Mutating a nanobody against a Serratia fonticola winged helix protein

The target is a winged helix-turn-helix domain-containing protein from Serratia fonticola, possibly just one domain of it.

Target sequence: MEYIFNDSVIFKENEGLRYKNQSHAAIKLSVLQSGLLAEIIKAQSEPIHRDVLLDRVWERNSYPPSNSSLNHNVAFLRKSLKELGINDAIIAVHRLGFKLGGGG

Starting nanobody, numbered sequentially along the chain: QVQLQESGGGLVQAGGSLRLSCAVSGIILSKFAMYWYRQAPGKQRELVAIIITEILTAYADSAKGRFTISRDNTKNTVYLQMDNLKPEDTAVYYCNALRGSRSYWGQGTQVTVSS

A model of the two together, with the target as the first chain:
């Protein structure tokens, strides 16, 4: 499955972030970063809890779960997407977790 | 009562274009991920395109570069613009609205692409 932000930036799990008109990644993503973005996308318009993200992304890839690591990798994704022109793609939901930004 | 109704199908020559519409009632369109699927005779239903949010879409490999999903929340309608159509695109096209465990389907619209 290939995801397209603003008809301009392509995300495919294990291939990073690239511009639609380019064949190579503009920004490479780690296993954690790719899995994290994929899980947030799969939750669609619903917020996804921090504990679910730590379970599905950290623990399932045999990484020690950590809220600090989660925060760091969310910050990296937000910065990376913003650098490619995708603003507000990931929104922090107070005391719950994260969700996709839908514009607005 | 939730209703999804597809329209805009028909017969078109290869290389041509069609725009499918899915008129939706009984839900708030922007709260659902909206899907287009297709099913050719004797084949399993396959995913074509998704609109997840206003800024995020996804396409099957067979559709990318040729098909565009969009929606108009003021008309509560989802569209599939299909360009450079091929005989392999011949199928019944279905729209689907999904949120959590709630899934609603339309009745389908026939698209036939002649060579």
């Amino acid at each position: 499955m290939e995801y397209i932000f603003n008809d301009s930036v392509i995300f495919k799990e294990n291939e990073g972030l690239r511009y639609k008109n380019q064949s190579h990644a503009a920004i490479k993503l780690s296993v954690l970063q790719s899995g994290l973005l994929a899980e947030i996308i799969k939750a669609q318009s619903e917020p996804i809890h921090r504990d679910v993200l730590l379970d599905r992304v950290w623990e399932r890839n045999s990484y020690p779960p950590s809220n600090s690591s989660l925060n760091h990798n969310v910050a990296f994704l937000r910065k990376s997407l913003k650098e490619l022109g995708i603003n507000d793609a990931i929104i922090a939901v107070h005391r719950l977790g994260f969700k996709l930004g839908g514009g607005g | 009562q939730v209703q999804l109704q597809e329209s805009g199908g028909g017969l078109v020559q290869a290389g041509g274009s069609l725009r499918l519409s899915c008129a939706v009632s009984g839900i708030i369109l922007s709260k659902f991920a909206m899907y287009w699927y297709r099913q050719a005779p004797g084949k399993q239903r396959e995913l074509v395109a998704i609109i997840i949010t206003e800024i995020l879409t996804a396409y099957a490999d067979s559709a990318k570069g040729r098909f565009t999903i969009s929606r108009d929340n003021t008309k509560n309608t989802v569209y599939l613009q299909m360009d450079n159509l091929k005989p392999e695109d011949t199928a019944v096209y279905y729209c689907n609205a999904l949120r959590g465990s709630r899934s609603y389907w339309g009745q389908g619209t026939q698209v036939t692409v002649s060579s």

All structures here are computed, so read every binding effect as a prediction, not a measurement.

The first step is L98→I, and its predicted outcome is a complex about as stable as before. Leucine at this CDR3 position only grazes target Q44, and isoleucine does the same. Rearranging a hydrophobic side chain that is so little involved presumably changes little, and the starting nanobody remains the parent sequence.

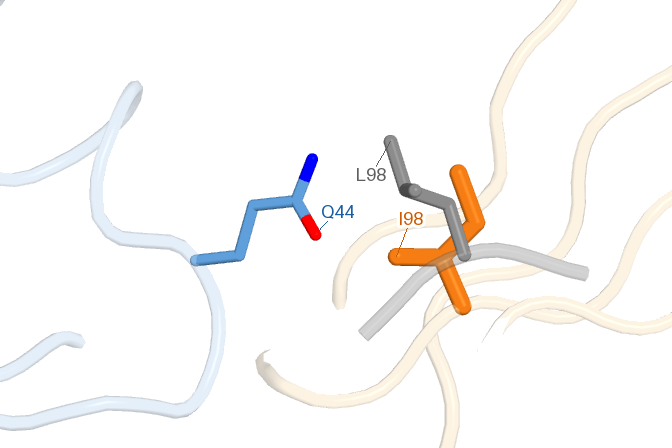
L98→I beside target Q44, with the old side chain gray, the new one orange and target residues blue. Each close-up shows one of several predicted models, with close polar atoms joined by dashes; the description keeps to bonds found in a majority of the models.

Applied to this binder, T57→I + L98→F is predicted to be neutral. CDR2 residue 57 keeps its backbone hydrogen bond to target I4, which needs no particular side chain, and F98 still only brushes target Q44. Binder A33, A58 and R99 lose their contacts with target Q44, M1 and E46, respectively, at no evident net cost. Neither mutation is kept.

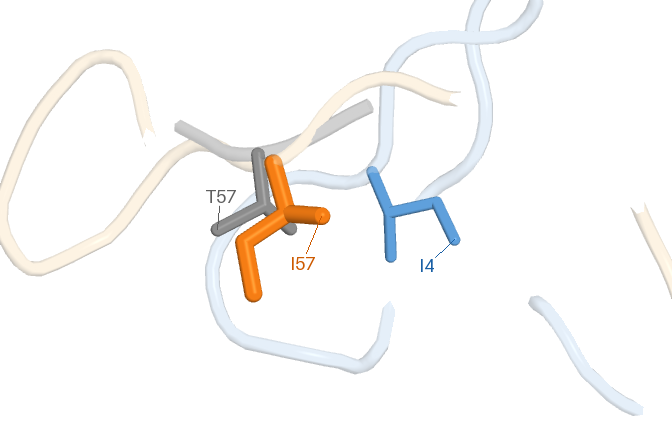
T57→I next to target I4.

I55→P + A58→V + R99→V is expected to impair binding severely. No reliable complex emerges, so only the old contacts can guide us. In CDR2, I55 makes a backbone hydrogen bond with target N6 and A58 lies against target M1 and Y3, while R99 in CDR3 forms a salt bridge with target E46. Proline lacks a backbone NH and could disrupt that pairing, but either valine may contribute too.

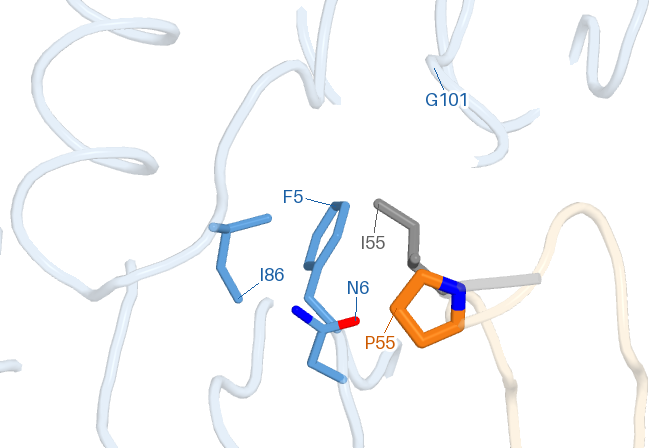
I55→P laid onto the parent's pose, with target F5, N6, I86 and G101.

Next comes Y35→F + E54→L + A58→N, a variant predicted to bind much less strongly than the parent sequence. Its placement on the target is uncertain. Phenylalanine lacks the hydroxyl that lets CDR1 residue Y35 hydrogen bond to target Q44, and asparagine adds polar bulk near target M1 and Y3. Binder E54 has only a marginal contact with target G102 to lose, but the three effects cannot be separated.

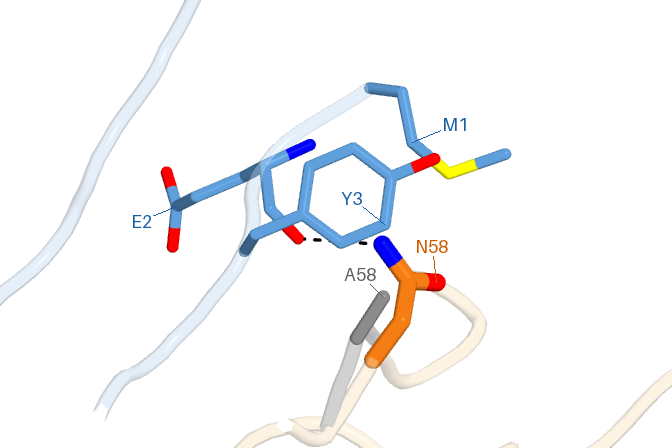
A58→N among target M1, E2 and Y3.

With T53→G + L56→Y + T57→L in place, the binder is expected to fall far short of the parent sequence, and it finds no convincing position on the target. These CDR2 residues normally cover a largely hydrophobic patch: T53 rests on target L100, L56 nestles among target Y3, F5, I41 and L100, and T57 pairs with the backbone of target I4. Tyrosine may be too large for the leucine's site, and glycine may loosen the loop.

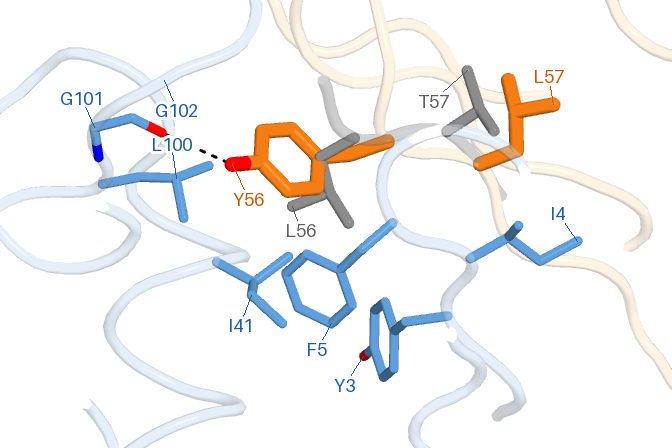
L56→Y + T57→L with target Y3, I4, F5, I41 and L100.

With I52→L + A58→L + L98→P, the binder is predicted to bind far less avidly. Again there is no trustworthy model of the complex. I52 in CDR2 normally sits against target Y3 and Q44, and leucine changes its branching. A leucine at binder position 58 could crowd target M1 and Y3, while proline might distort CDR3. Any of these could be responsible.

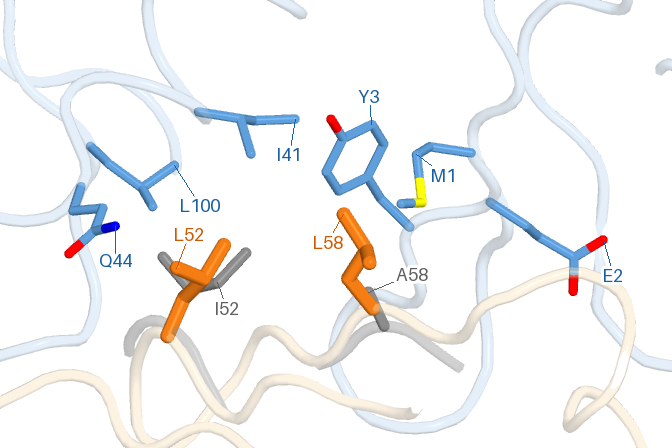
I52→L + A58→L near target M1, Y3, I41 and Q44.

For I52→M + E54→Q + R99→M, the computed outcome is essentially unchanged stability. Binder M52 stays against target Y3 and trades Q44 for I41, a reasonable partner for a flexible hydrophobic chain. Binder Q54 still skims target G102, and A58 loses contact with target M1. Binder M99 gives up the salt bridge to target E46 and just reaches S45, so that bridge seems dispensable, unless another mutation compensates. The parent stays the same.

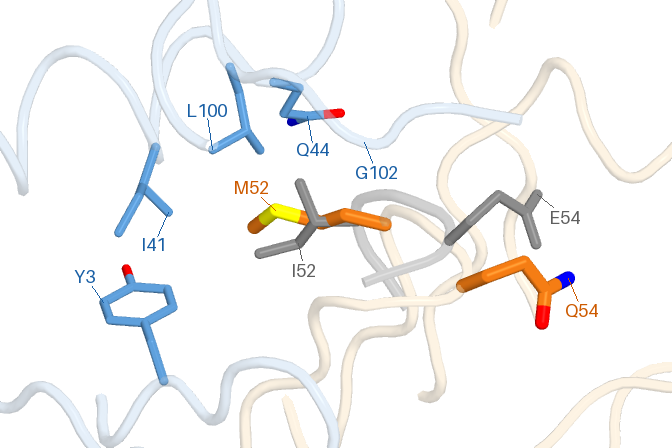
I52→M + E54→Q with target Y3, I41, Q44 and G102.

On its own, A58→S is predicted to be beneficial. Serine keeps the contact with target Y3 and gains a hydrogen bond to the backbone of target E2. Binder residues 47, 50 and 58 ease away from target M1, and framework K64 is no longer close to the like-charged target R18. The likely lesson is that a hydroxyl can satisfy a backbone group here while adding very little bulk. This becomes the parent sequence.

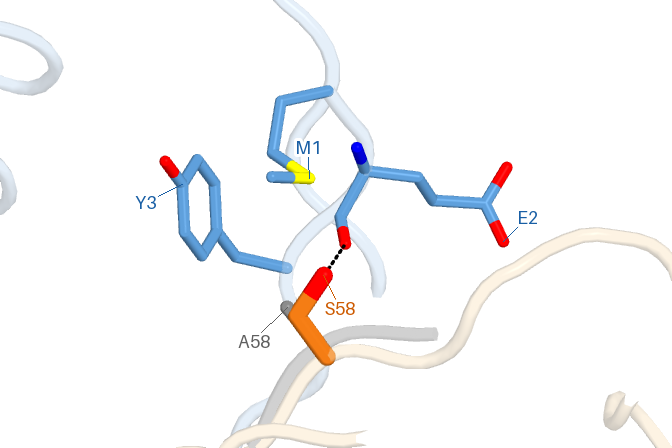
A58→S beside target M1, E2 and Y3.

T53→N is expected to impair binding. The binder's threonine leans on target L100, whereas asparagine hydrogen bonds to the backbone of target G101 and touches G102. Binder I55 also picks up target F5. My inference is that a bond to a flexible glycine tail is poor compensation for hydrophobic contact with the target's strand. Threonine stays.

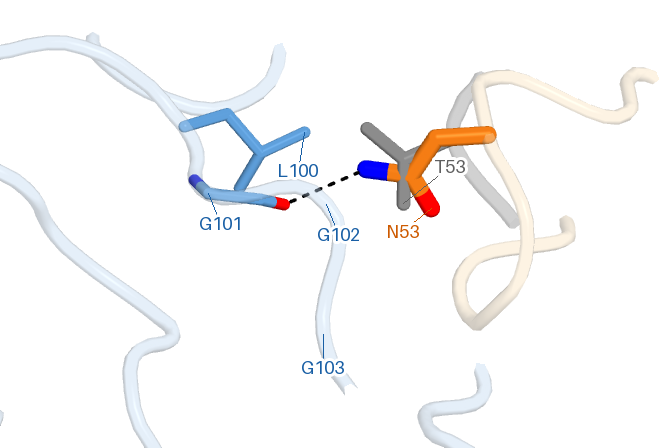
T53→N with target L100, G101, G102 and G103.

The F32→Y + E54→N + L98→R variant is computed to bind more strongly than the parent sequence. CDR1 residue 32 has no persistent target contact in either form, and R98 is as peripheral to target Q44 as leucine was. The visible change is at binder position 54, where a backbone hydrogen bond with target G102 gives way to contact with G103 and a hydrogen bond to its backbone. A short, neutral amide may suit that tail, but no mutation is isolated. All three carry forward.

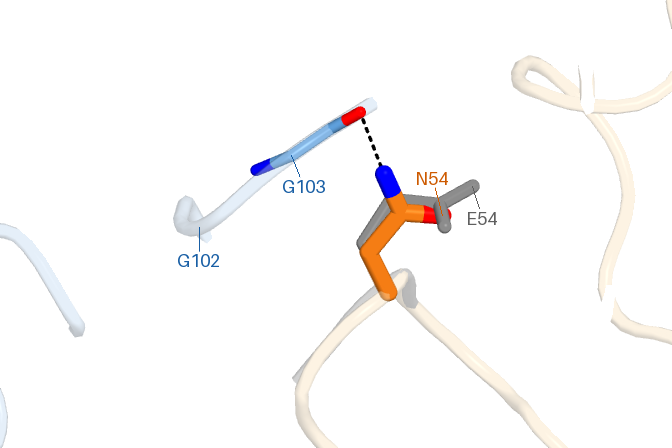
E54→N next to target G102 and G103.

With G100→K in place, the binder is predicted to match the parent sequence. The CDR3 glycine hardly reaches target E46, while lysine lies against it. Despite the opposite charges, no salt bridge appears, which may explain why the added contact earns nothing. The parent keeps glycine.

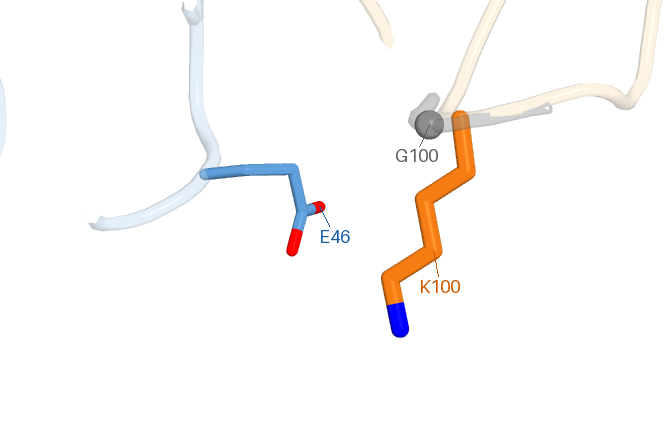
G100→K beside target E46.

With N54→H + I55→D + Y59→N, the binder is expected to hold the target far more weakly. The modeled complex is too uncertain to show new contacts. In the parent, binder N54 engages target G103, I55 lies against target N6 and G102, and Y59 covers target I4. Replacing the last two with short polar residues removes much nonpolar surface, a plausible cause, though the histidine cannot be cleared.

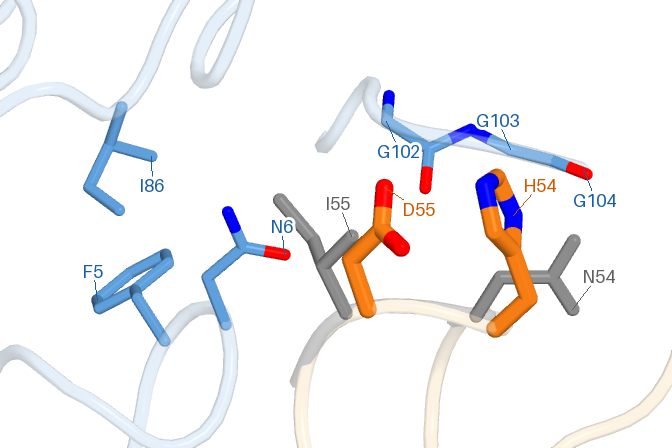
N54→H + I55→D laid onto the parent's pose, with target F5, N6, G102 and G103.

For I50→S + G100→E, the predicted outcome is a greatly destabilized complex. Binder E100 now presses against target E46, putting negative charges together, and S50 in CDR2 loses isoleucine's faint contact with target M1. The hydrogen bonds from binder K31 to target S45 and from S58 to target E2 disappear, while binder T53 and N54 bond to target G101 and G102. Repulsion would fit lysine being tolerated where glutamate appears costly, but shrinking I50 could also unsettle the nanobody.

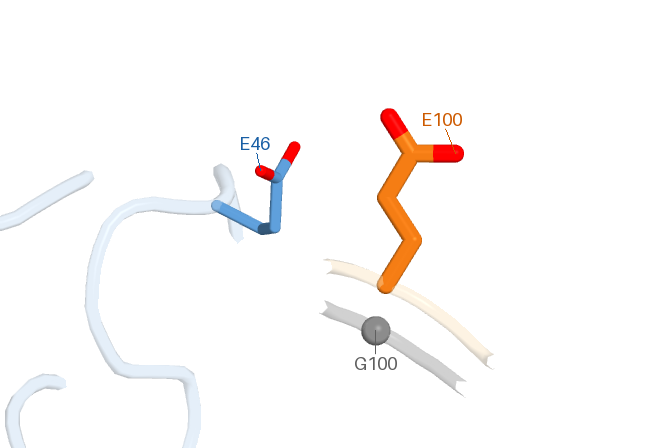
G100→E beside target E46.

Applied to the parent sequence, I55→L + T57→W + R98→S is predicted to be strongly detrimental. Both CDR2 positions keep their backbone bonds to target N6 and I4. L55 shifts its side chain from target N6 toward G101, W57 spreads over target I4, N6 and D7, and S98 remains marginal at target Q44. Binder T53 and N54 again bond to the glycine tail. The contacts do not explain so large a drop, although tryptophan's bulk might strain the fit.

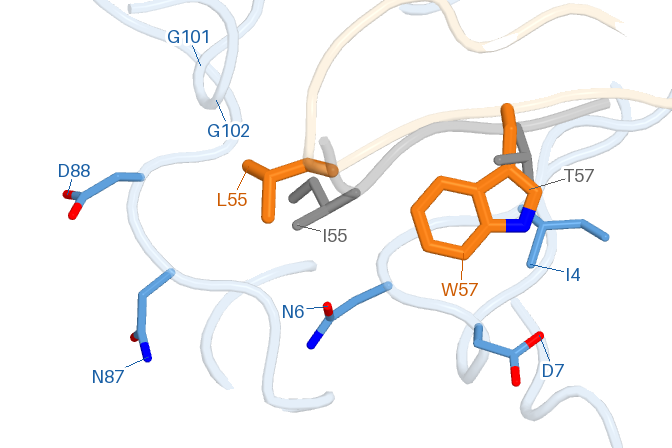
I55→L + T57→W with target I4, N6, D7, G101 and G102.

Y35→H + T57→V is predicted to improve binding. Binder H35 preserves the hydrogen bond to target Q44 with a smaller ring. V57 retains the backbone bond to target I4 and adds side-chain contact with it. Valine is shaped like threonine, with a methyl replacing the hydroxyl, so it plausibly suits that hydrophobic neighbor. Isoleucine brought no net gain in its earlier pairing, however, and H35 may share the credit. Both mutations enter the parent sequence.

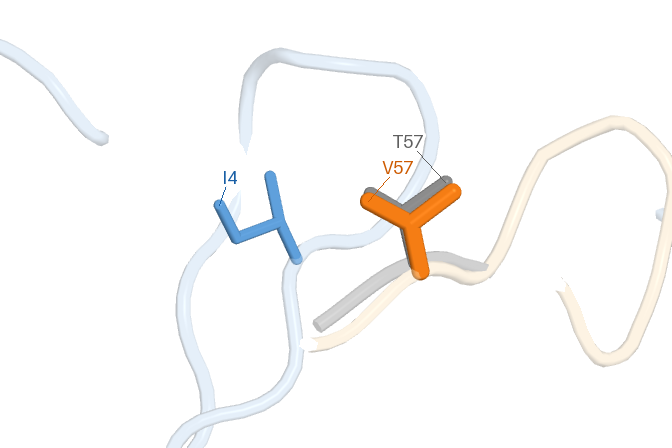
T57→V against target I4.

The V57→N + S58→Y variant is expected to bind much less strongly than the parent sequence. Binder N57 keeps the backbone bond to target I4 but loses the side-chain contact. Y58 lies against target M1 and Y3 and forfeits the hydrogen bond to E2. Binder H35 also loses its bond to target Q44, and T53 engages target G101 and G102. A large ring at 58 may displace the binder, though both mutations remove contacts gained earlier.

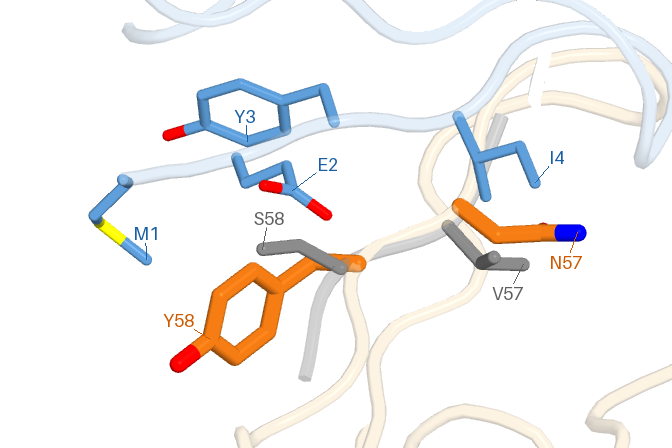
V57→N + S58→Y with target M1, E2, Y3 and I4.

With K31→Y + R99→H in place, the binder is predicted to underperform the parent sequence. CDR1 residue 31 loses its backbone hydrogen bond to target S45, leaving only a glancing contact. Binder H99 replaces the salt bridge to target E46 with hydrogen bonds to S45 and E46. Since methionine was tolerated at 99 in another combination, the tyrosine is a reasonable suspect.

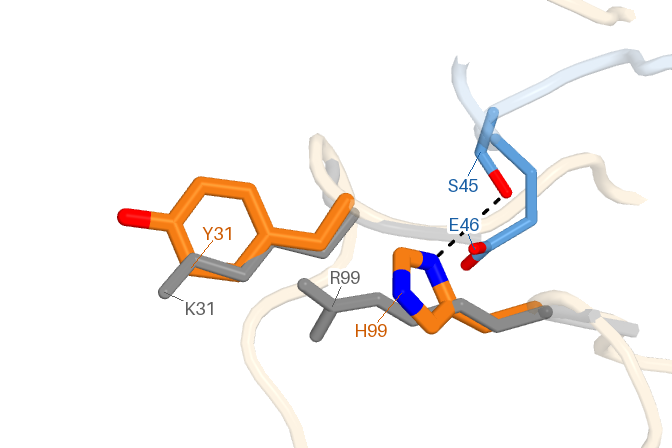
K31→Y + R99→H near target S45 and E46.

With K31→Y + G100→K, the binder is expected to bind less avidly. Here Y31 keeps the backbone bond to target S45 and K100 lies against target E46, but binder H35 loses its bond to target Q44. G100→K alone was neutral on an earlier parent, so suspicion again falls on Y31. Loss of the S45 bond cannot explain both results, and the tyrosine's effect may be indirect.

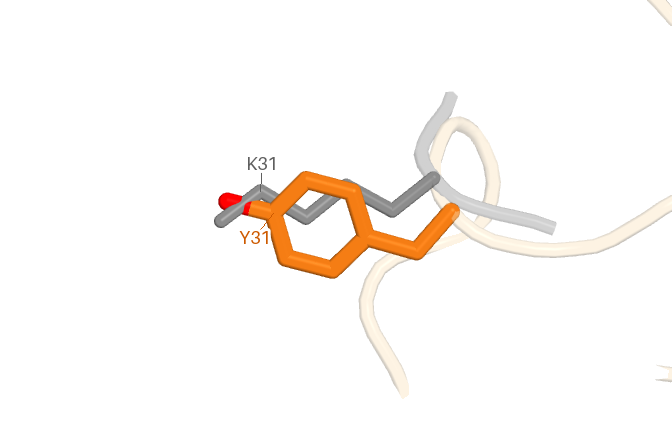
K31→Y, with no target residue close enough to be drawn.

The best design overall is the parent sequence left by Y35→H + T57→V. Relative to the start it carries F32→Y + Y35→H + E54→N + T57→V + A58→S + L98→R, and it is predicted to bind far better, with a confidently modeled interface.

Final sequence: QVQLQESGGGLVQAGGSLRLSCAVSGIILSKYAMHWYRQAPGKQRELVAIIITNILVSYADSAKGRFTISRDNTKNTVYLQMDNLKPEDTAVYYCNARRGSRSYWGQGTQVTVSS

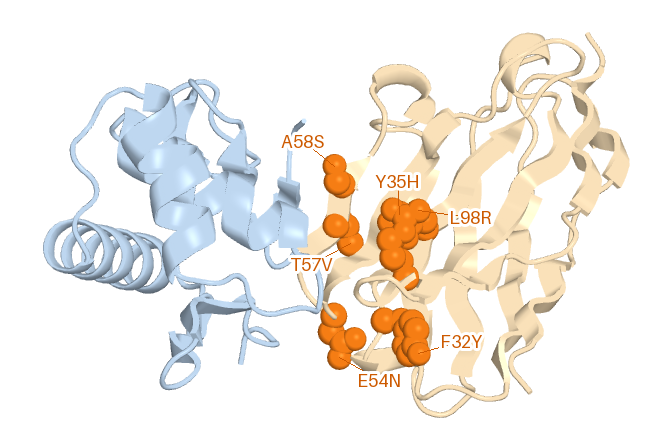
The whole final complex, with the target pale blue, the binder pale orange and side chains that differ from the start as orange spheres.

The predictions favor a binder whose CDR2 runs along the target's N-terminal strand, with backbone hydrogen bonds from binder 55 to target N6 and from 57 to target I4. Hydrophobic side chains of moderate size fill in around that pairing: I52 at target Y3 and Q44, I55 at N6, L56 among target Y3, F5, I41 and L100, and V57 alongside aromatic Y59 at target I4. Position 58 favors a small hydroxyl reaching the backbone of target E2, the only gain traced to a single mutation. Every variant with something larger than serine there fares much worse in the models, though always alongside other mutations.

Around this core, the models favor a hydrogen-bonding side chain at binder 35 for target Q44, and keeping K31 and T53. Binder K64 and R99 form salt bridges with target E2 and E46, although the latter appears replaceable. The predictions argue against proline or aspartate at 55, large aromatics at 56 to 58, tyrosine at 31 and a negative charge facing target E46, with the caution that these were all tried in combinations. Extra hydrogen bonds to the target's glycine tail often accompany weaker predicted binding, so they are a poor reason to choose a mutation.